The target is preprotein translocase subunit SecA from Bacillaceae, possibly a single domain of it.

Target sequence: MIVVHYIEKNVELLNQLLKNVPNEGDVIHIKGRKGTVLNVNPVNDKHVNVIVELEVIKKVQILAKDDKKRRR

Starting nanobody, numbered sequentially along the chain: QVQLQESGGGLVQPGGSLTLSCAASGYTEDISYYGWFRQAPGKENEGVAAIIVLDGDTTYADSVKGRFTISRDNAKDTVYLRMNSLKPEDTAIYYCASSYVFIPSIGEFEYWGQGTQVTVSS

This is the structural model for those sequences.
Amino acid sequence: MIVVHYIEKNVELLNQLLKNVPNEGDVIHIKGRKGTVLNVNPVNDKHVNVIVELEVIKKVQILAKDDKKRRR
Amino acid sequence: QVQLQESGGGLVQPGGSLTLSCAASGYTEDISYYGWFRQAPGKENEGVAAIIVLDGDTTYADSVKGRFTISRDNAKDTVYLRMNSLKPEDTAIYYCASSYVFIPSIGEFEYWGQGTQVTVSS
């Protein structure tokens, strides 16, 4: 069994004990949010870091112009 | 640290209906996924129905499609399994399960209830 640490933007969200390790590209639902596994980085024989990218939900956006395209 | 408690099991005749309830307590805010599983004597545990909290998407085992409906009451942290047109082969212990993390390719659940018996017999 492996301890999986889920990390978003360098912050650990939670960890869990799993029999199987997630794969890059897997869809993930975590703490009520949806996203994708970006990286799977073994730390040692019992710990793995899983980097996730979670979707931003803008369900209350009224003026959608900025929502269609964002520039930095 | 989620506790799950099933209720609503019992004895029913073939063709009958039952509704199972699963009450979640503890830290339930971040649960991503609820599922119902069942285990008949001498058989492996099998998934019956599941619901994703974020969008309400549901999935069902082929053996129960069109007969069973999973639903969730957002306000009460309670998940239901409405079972119609019950058959003797639906006889099993039914378990509620939940997880903060759900990855479809893995399908592992963190928290399990104690189970409730459903018996379909004439």
């Amino acid at each position: 069994m492996i301890v999986v640490h889920y990390i978003e933007k360098n912050v650990e969200l939670l960890n869990q004990l799993l029999k199987n390790v997630p794969n890059e590209g897997d869809v993930i639902h975590i703490k009520g949010r949806k996203g994708t596994v970006l990286n799977v980085n073994p730390v040692n024989d019992k710990h793995v870091n899983v980097i996730v990218e979670l979707e931003v939900i803008k369900k209350v956006q009224i003026l959608a112009k900025d929502d269609k395209k964002r520039r930095r | 640290q989620v506790q799950l408690q099933e209720s609503g099991g019992g004895l029913v005749q073939p063709g009958g209906s039952l509704t199972l309830s699963c009450a979640a307590s503890g830290y339930t805010e971040d649960i991503s996924y609820y599922g119902w599983f069942r285990q008949a004597p001498g058989k492996e545990n099998e998934g019956v129905a599941a619901i994703i909290v974020l969008d309400g998407d549901t999935t069902y085992a082929d053996s129960v499609k069109g007969r069973f409906t999973i639903s969730r009451d957002n306000a009460k942290d309670t998940v239901y399994l409405r079972m119609n047109s019950l058959k003797p082969e639906d006889t099993a212990i039914y378990y509620c399960a939940s997880s903060y993390v759900f990855i479809p390719s893995i399908g592992e659940f963190e928290y399990w209830g104690q189970g409730t018996q459903v018996t379909v017999s004439s």

All structures and binding outcomes here are computed predictions, not experimental measurements.

## Step 1: V101→I + I106→T

In the binder's CDR3 loop, V101 nestles among target Y6, L14, Q16, I28 and I30, while I106 meets target N20 and P22. Is V101→I + I106→T predicted to outperform the starting design, our first incumbent?

Prediction: No, it underperforms and cannot be placed reliably on the target. Crowding at 101 or lost hydrophobic contact at 106 could be responsible.

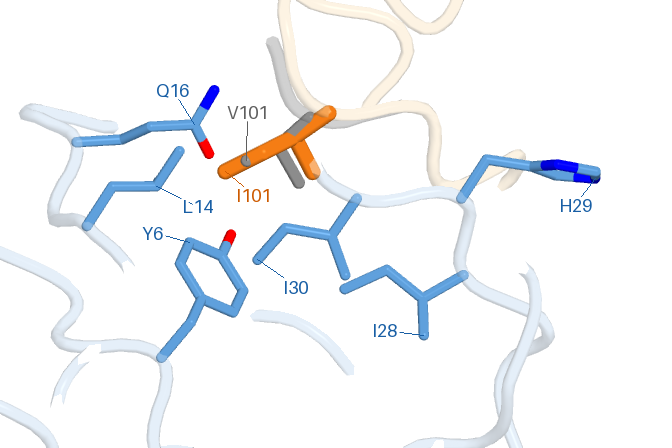
V101→I among target Y6, L14, Q16 and I28, with the old side chain gray, the new one orange and target residues blue. Dashes in these pictures mark polar contacts in a single prediction; the text goes by what most predictions agree on, which may be fewer bonds.

## Step 2: S32→G

S32, in the binder's CDR1, touches target H29 and hydrogen-bonds to the backbone of target I30, K31 and G32. Is S32→G worth pursuing?

Prediction: No, expected binding is worse, and the binder's placement becomes uncertain. Glycine has no hydroxyl and adds flexibility, which probably loosens this loop's hold.

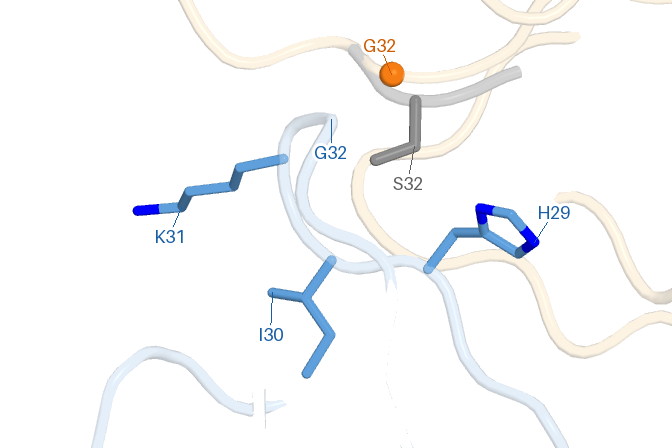
S32→G beside target H29, I30, K31 and G32.

## Step 3: F102→P

In CDR3, F102 pairs its backbone with that of target H29, a strand residue. Where does F102→P stand relative to the incumbent?

Prediction: Far behind, with no dependable arrangement of the complex. Proline lacks an amide hydrogen and constrains the chain, so it likely disrupts that pairing.

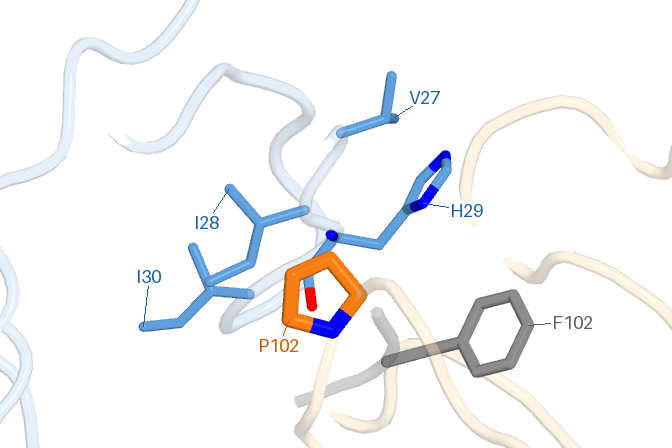
F102→P laid onto the earlier design's pose, beside target V27 to I30.

## Step 4: D30→I + I106→L

D30 in CDR1 forms a salt bridge with target K31, and binder I106 rests against target N20 and P22. Is predicted binding lower or higher after D30→I + I106→L?

Prediction: Higher, and both edits enter the incumbent. Binder I30 lies against target K31 and G32, while L106 keeps the same partners. Binder E29 now makes a salt bridge to K31 and touches target L14, and binder E110 reaches target Q16. The design may gain hydrophobic contact while keeping a charge pair, though neither edit can be credited alone.

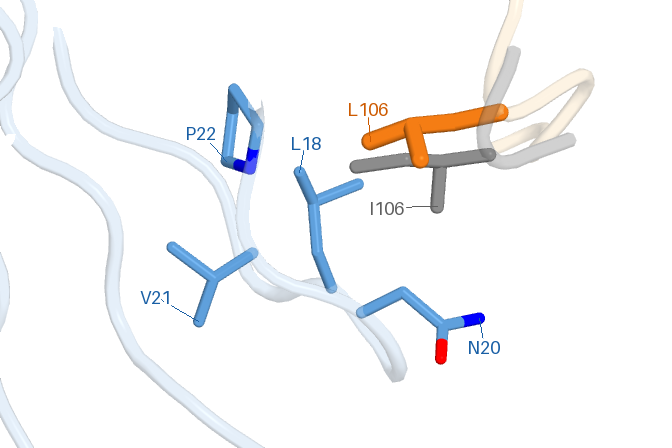
I106→L beside target L18, N20, V21 and P22.

## Step 5: E110→Q

E110, late in CDR3, leans on target Q16. Is E110→Q expected to outperform the incumbent?

Prediction: No, they perform alike, and E110 stays. Glutamine only grazes Q16, suggesting that neither the charge nor close contact is essential here.

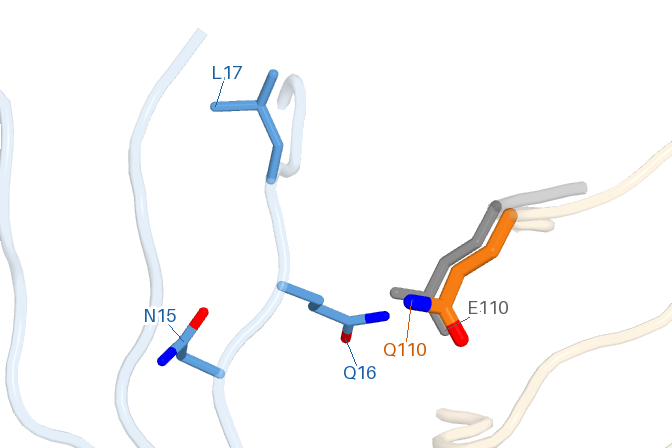
E110→Q near target N15, Q16 and L17.

## Step 6: Y100→V

Y100 in CDR3 lightly brushes target L14, H29, I30 and K31. Is Y100→V worth taking further?

Prediction: No, modelled binding is far worse. Valine sits against L14 and K31 and forms a backbone hydrogen bond with K31. Binder S32 gains a bond to the backbone of target G32, while binder E29 leaves L14 for closer contact with K31. These contacts do not explain so large a drop.

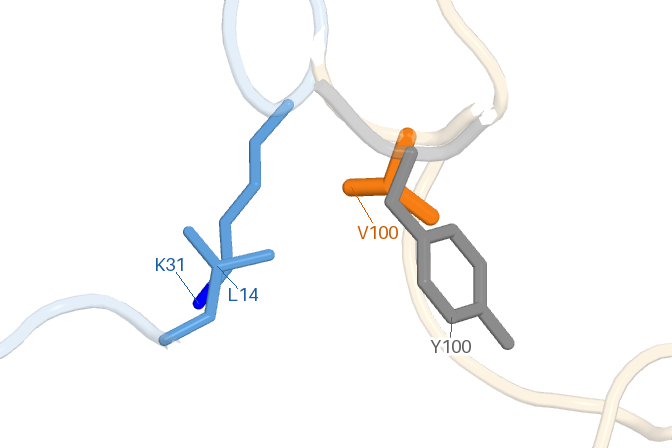
Y100→V with target L14 and K31.

## Step 7: I30→Y + L54→H

Binder I30 contacts target K31 and G32, and L54 in CDR2 also meets G32. Where does I30→Y + L54→H stand against the incumbent?

Prediction: Far behind. Y30 retains only K31, while H54 keeps G32 and hydrogen-bonds to target E55. Binder E29 loses both its K31 salt bridge and its contact with target L14. Those losses may outweigh the new bond, but the effects of the two edits cannot be separated.

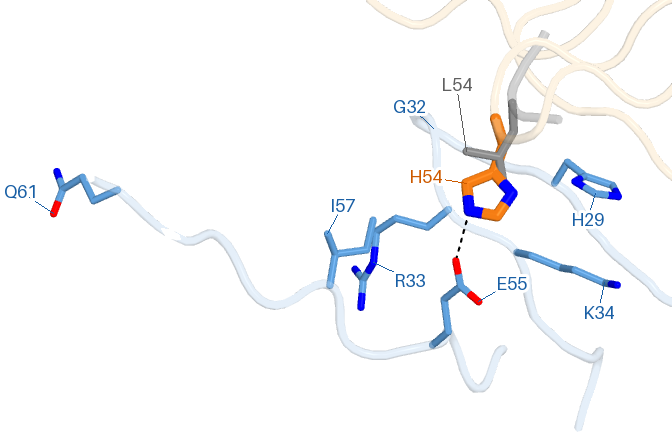
L54→H near target G32, K34, E55 and I57.

## Step 8: F102→Y

Binder F102 lies against target H29 and shares a backbone hydrogen bond with it. Is computed binding lower or higher after F102→Y?

Prediction: Higher, so Y102 joins the incumbent. Tyrosine preserves both interactions with H29. Its hydroxyl may suit the partly polar surroundings, although no new contact accounts for the gain.

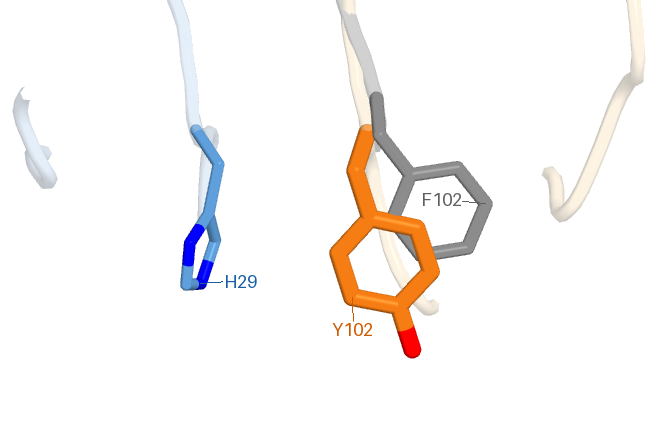
F102→Y beside target H29.

## Step 9: S99→G

S99 in CDR3 makes only glancing contact with target Q16. Is S99→G predicted to beat the incumbent?

Prediction: No, it underperforms. G99 has no lasting target contact, and binder S32 shifts its hydrogen bonding from the backbone of target H29 to that of K31 and G32. Glycine may make the base of CDR3 too flexible.

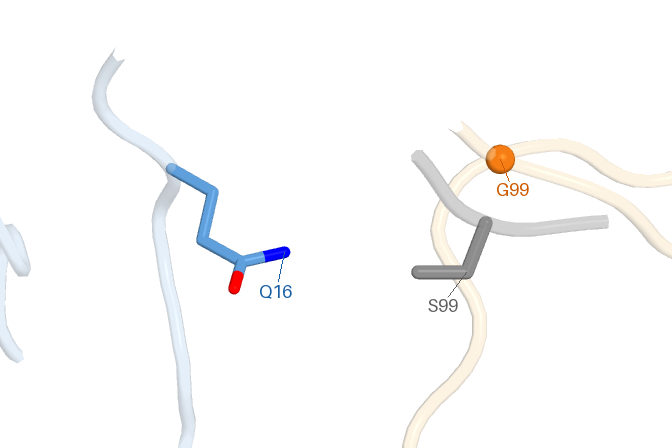
S99→G near target Q16.

## Step 10: V101→W

Binder V101 is surrounded by target Y6, Q16, I28 and I30. Is V101→W worth pursuing?

Prediction: No, expected binding is far worse, and no trustworthy pose emerges. Tryptophan is probably too bulky for this largely hydrophobic patch, a reading consistent with the isoleucine variant in step 1.

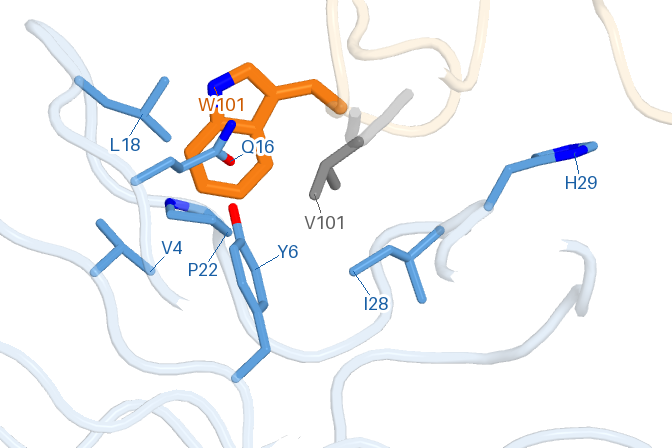
V101→W laid onto the earlier design's pose, among target Y6, Q16, L18 and I28.

## Step 11: L54→S

In the incumbent, L54 of CDR2 now rests against target H29 and K34. How does L54→S compare?

Prediction: About level, so L54 stays. Serine meets target G32 and R33 instead. Binder S32 gains a bond to the backbone of target K31 and binder P104 reaches H29, while binder I30 loses G32. These exchanges may roughly cancel.

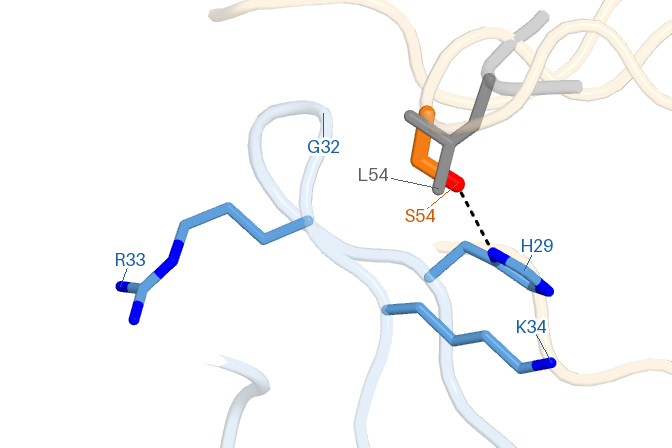
L54→S with target H29, G32, R33 and K34.

## Step 12: Y100→D

Binder Y100 only skims target L14, H29 and I30. Does Y100→D lower or raise predicted binding?

Prediction: It raises it, and D100 is carried forward. Aspartate also skims those residues, along with target Q16 and K31. Binder S99 gains a hydrogen bond to Q16, and binder L106 reaches target V21. A negative charge near K31 may help, as may a subtle resettling of CDR3.

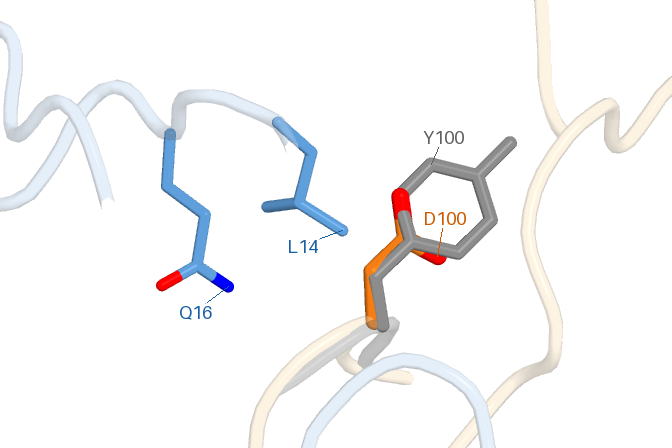
Y100→D near target L14 and Q16.

## Step 13: I103→Y

I103 in CDR3 fits against target P22, D26 and I28. Is I103→Y expected to outperform the incumbent?

Prediction: No, it underperforms. Tyrosine gives up D26, adds target Y6 and V21, and hydrogen-bonds to the backbone of target N20. Meanwhile, binder S99 loses its bond to target Q16, binder P104 leaves target V27, and binder S32 changes backbone partners. The larger ring seems to make contacts at its neighbors' expense.

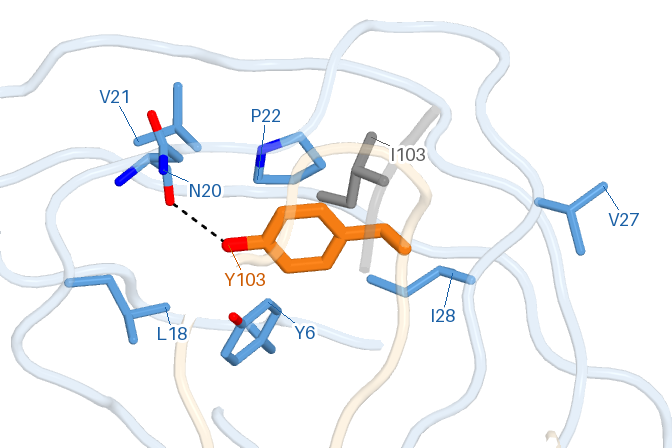
I103→Y among target Y6, N20, V21, P22 and I28.

## Step 14: L54→M + E108→D

Binder L54 touches target H29 and K34. E108 in CDR3 lies along target L18 and K19, hydrogen-bonding to the backbone of K19 and N20 and to the N20 side chain. Does L54→M + E108→D merit pursuing?

Prediction: No, computed binding is far worse. M54 merely grazes target G32, and D108 keeps L18 and the backbone bonds but loses the other contacts. Binder S32 parts from H29, although binder D100 gains a backbone bond with target K31. Aspartate's shorter reach may matter, but either edit could be responsible.

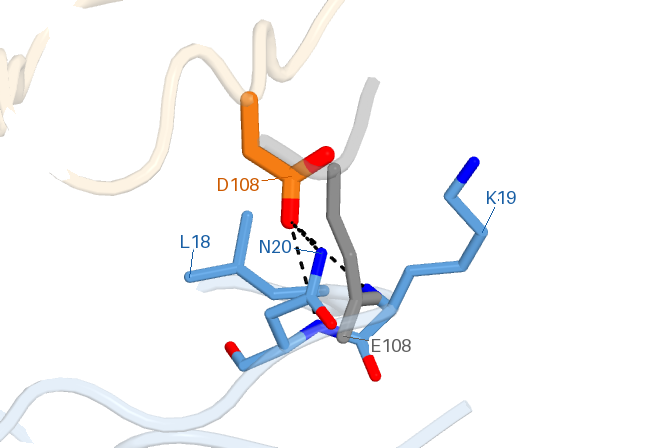
E108→D beside target L18, K19 and N20.

## Step 15: L54→N

Binder L54 offers a nonpolar surface to target H29 and K34. Where does L54→N stand relative to the incumbent?

Prediction: Far behind. Asparagine finds no stable partner, binder S32 loses its hold on H29, and binder E110 loses a hydrogen bond to target Q16. Serine was tolerated before D100 arrived, so polarity alone is an unlikely explanation. Asparagine's shape or the changed background may matter.

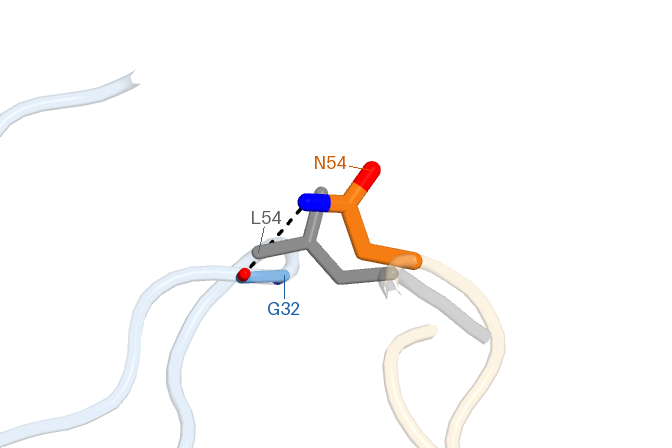
L54→N near target G32, with the old binder laid onto the new pose.

## Step 16: Y102→G

Binder Y102 sits against target H29, their backbones hydrogen-bonded. Is modelled binding lower or higher after Y102→G?

Prediction: Far lower, with the binder's position unresolved. Glycine can still make backbone bonds, so the missing ring or added flexibility is the likelier cause.

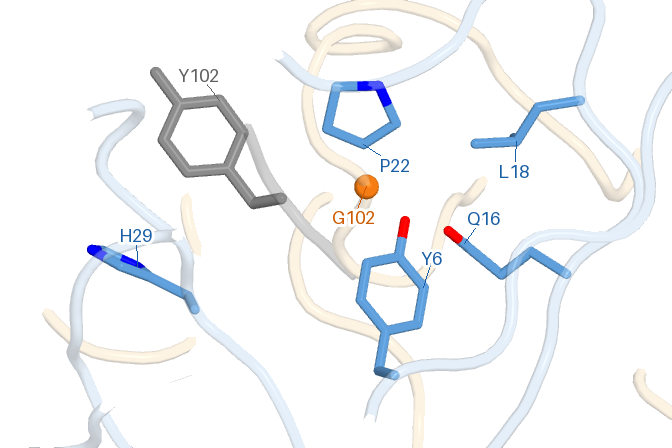
Y102→G laid onto the earlier design's pose, with target Y6, Q16, P22 and H29.

## Step 17: Y102→F

Y102→F keeps the binder's aromatic ring next to target H29 and removes its hydroxyl. Is this variant predicted to outperform the incumbent?

Prediction: No, it underperforms by a wide margin and has no reliable placement. Yet it differs from the step 4 design only in having D100 instead of Y100. This suggests that the benefit of D100 depends on tyrosine at 102, though the contacts do not show why.

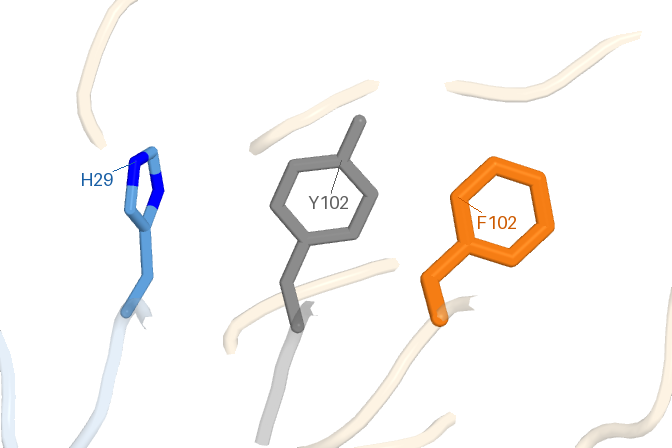
Y102→F laid onto the earlier design's pose, beside target H29.

## What the predictions favor

The best design is the incumbent from step 12, carrying D30→I + Y100→D + F102→Y + I106→L. Its predicted binding is far better than the starting design's, and its interface is modelled with confidence.

Final sequence: QVQLQESGGGLVQPGGSLTLSCAASGYTEIISYYGWFRQAPGKENEGVAAIIVLDGDTTYADSVKGRFTISRDNAKDTVYLRMNSLKPEDTAIYYCASSDVYIPSLGEFEYWGQGTQVTVSS

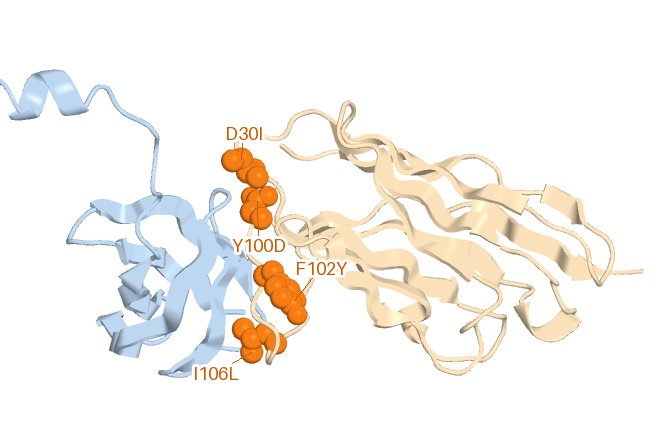
The whole final complex, with the target pale blue, the binder pale orange and side chains that differ from the start as orange spheres.

CDR3 carries most of the modelled interface. The predictions favor a compact valine at 101 against target Y6, L14, Q16, I28 and I30, then a tyrosine at 102 whose backbone pairs with target H29. Aspartate at 100 is favored when that tyrosine is present. Aliphatic residues at 103 and 106 suit the surface around target P22, and binder P104 covers target V27.

Polar side chains flank this core: binder S105 bonds to target D26, binder E108 to the target's K19–N20 loop, and binder S99 and E110 to target Q16. In CDR1, the best design sets acidic E29 and hydrophobic I30 against target K31, with S32 holding target H29. In CDR2, leucine remains the safest choice at 54.

The predictions argue against glycine at binder positions 32, 99 and 102, proline at 102, large rings at 101 and 103, valine at 100 and asparagine at 54. Added contacts alone do not ensure a gain, and a residue tolerated in one design needs checking again once other positions change.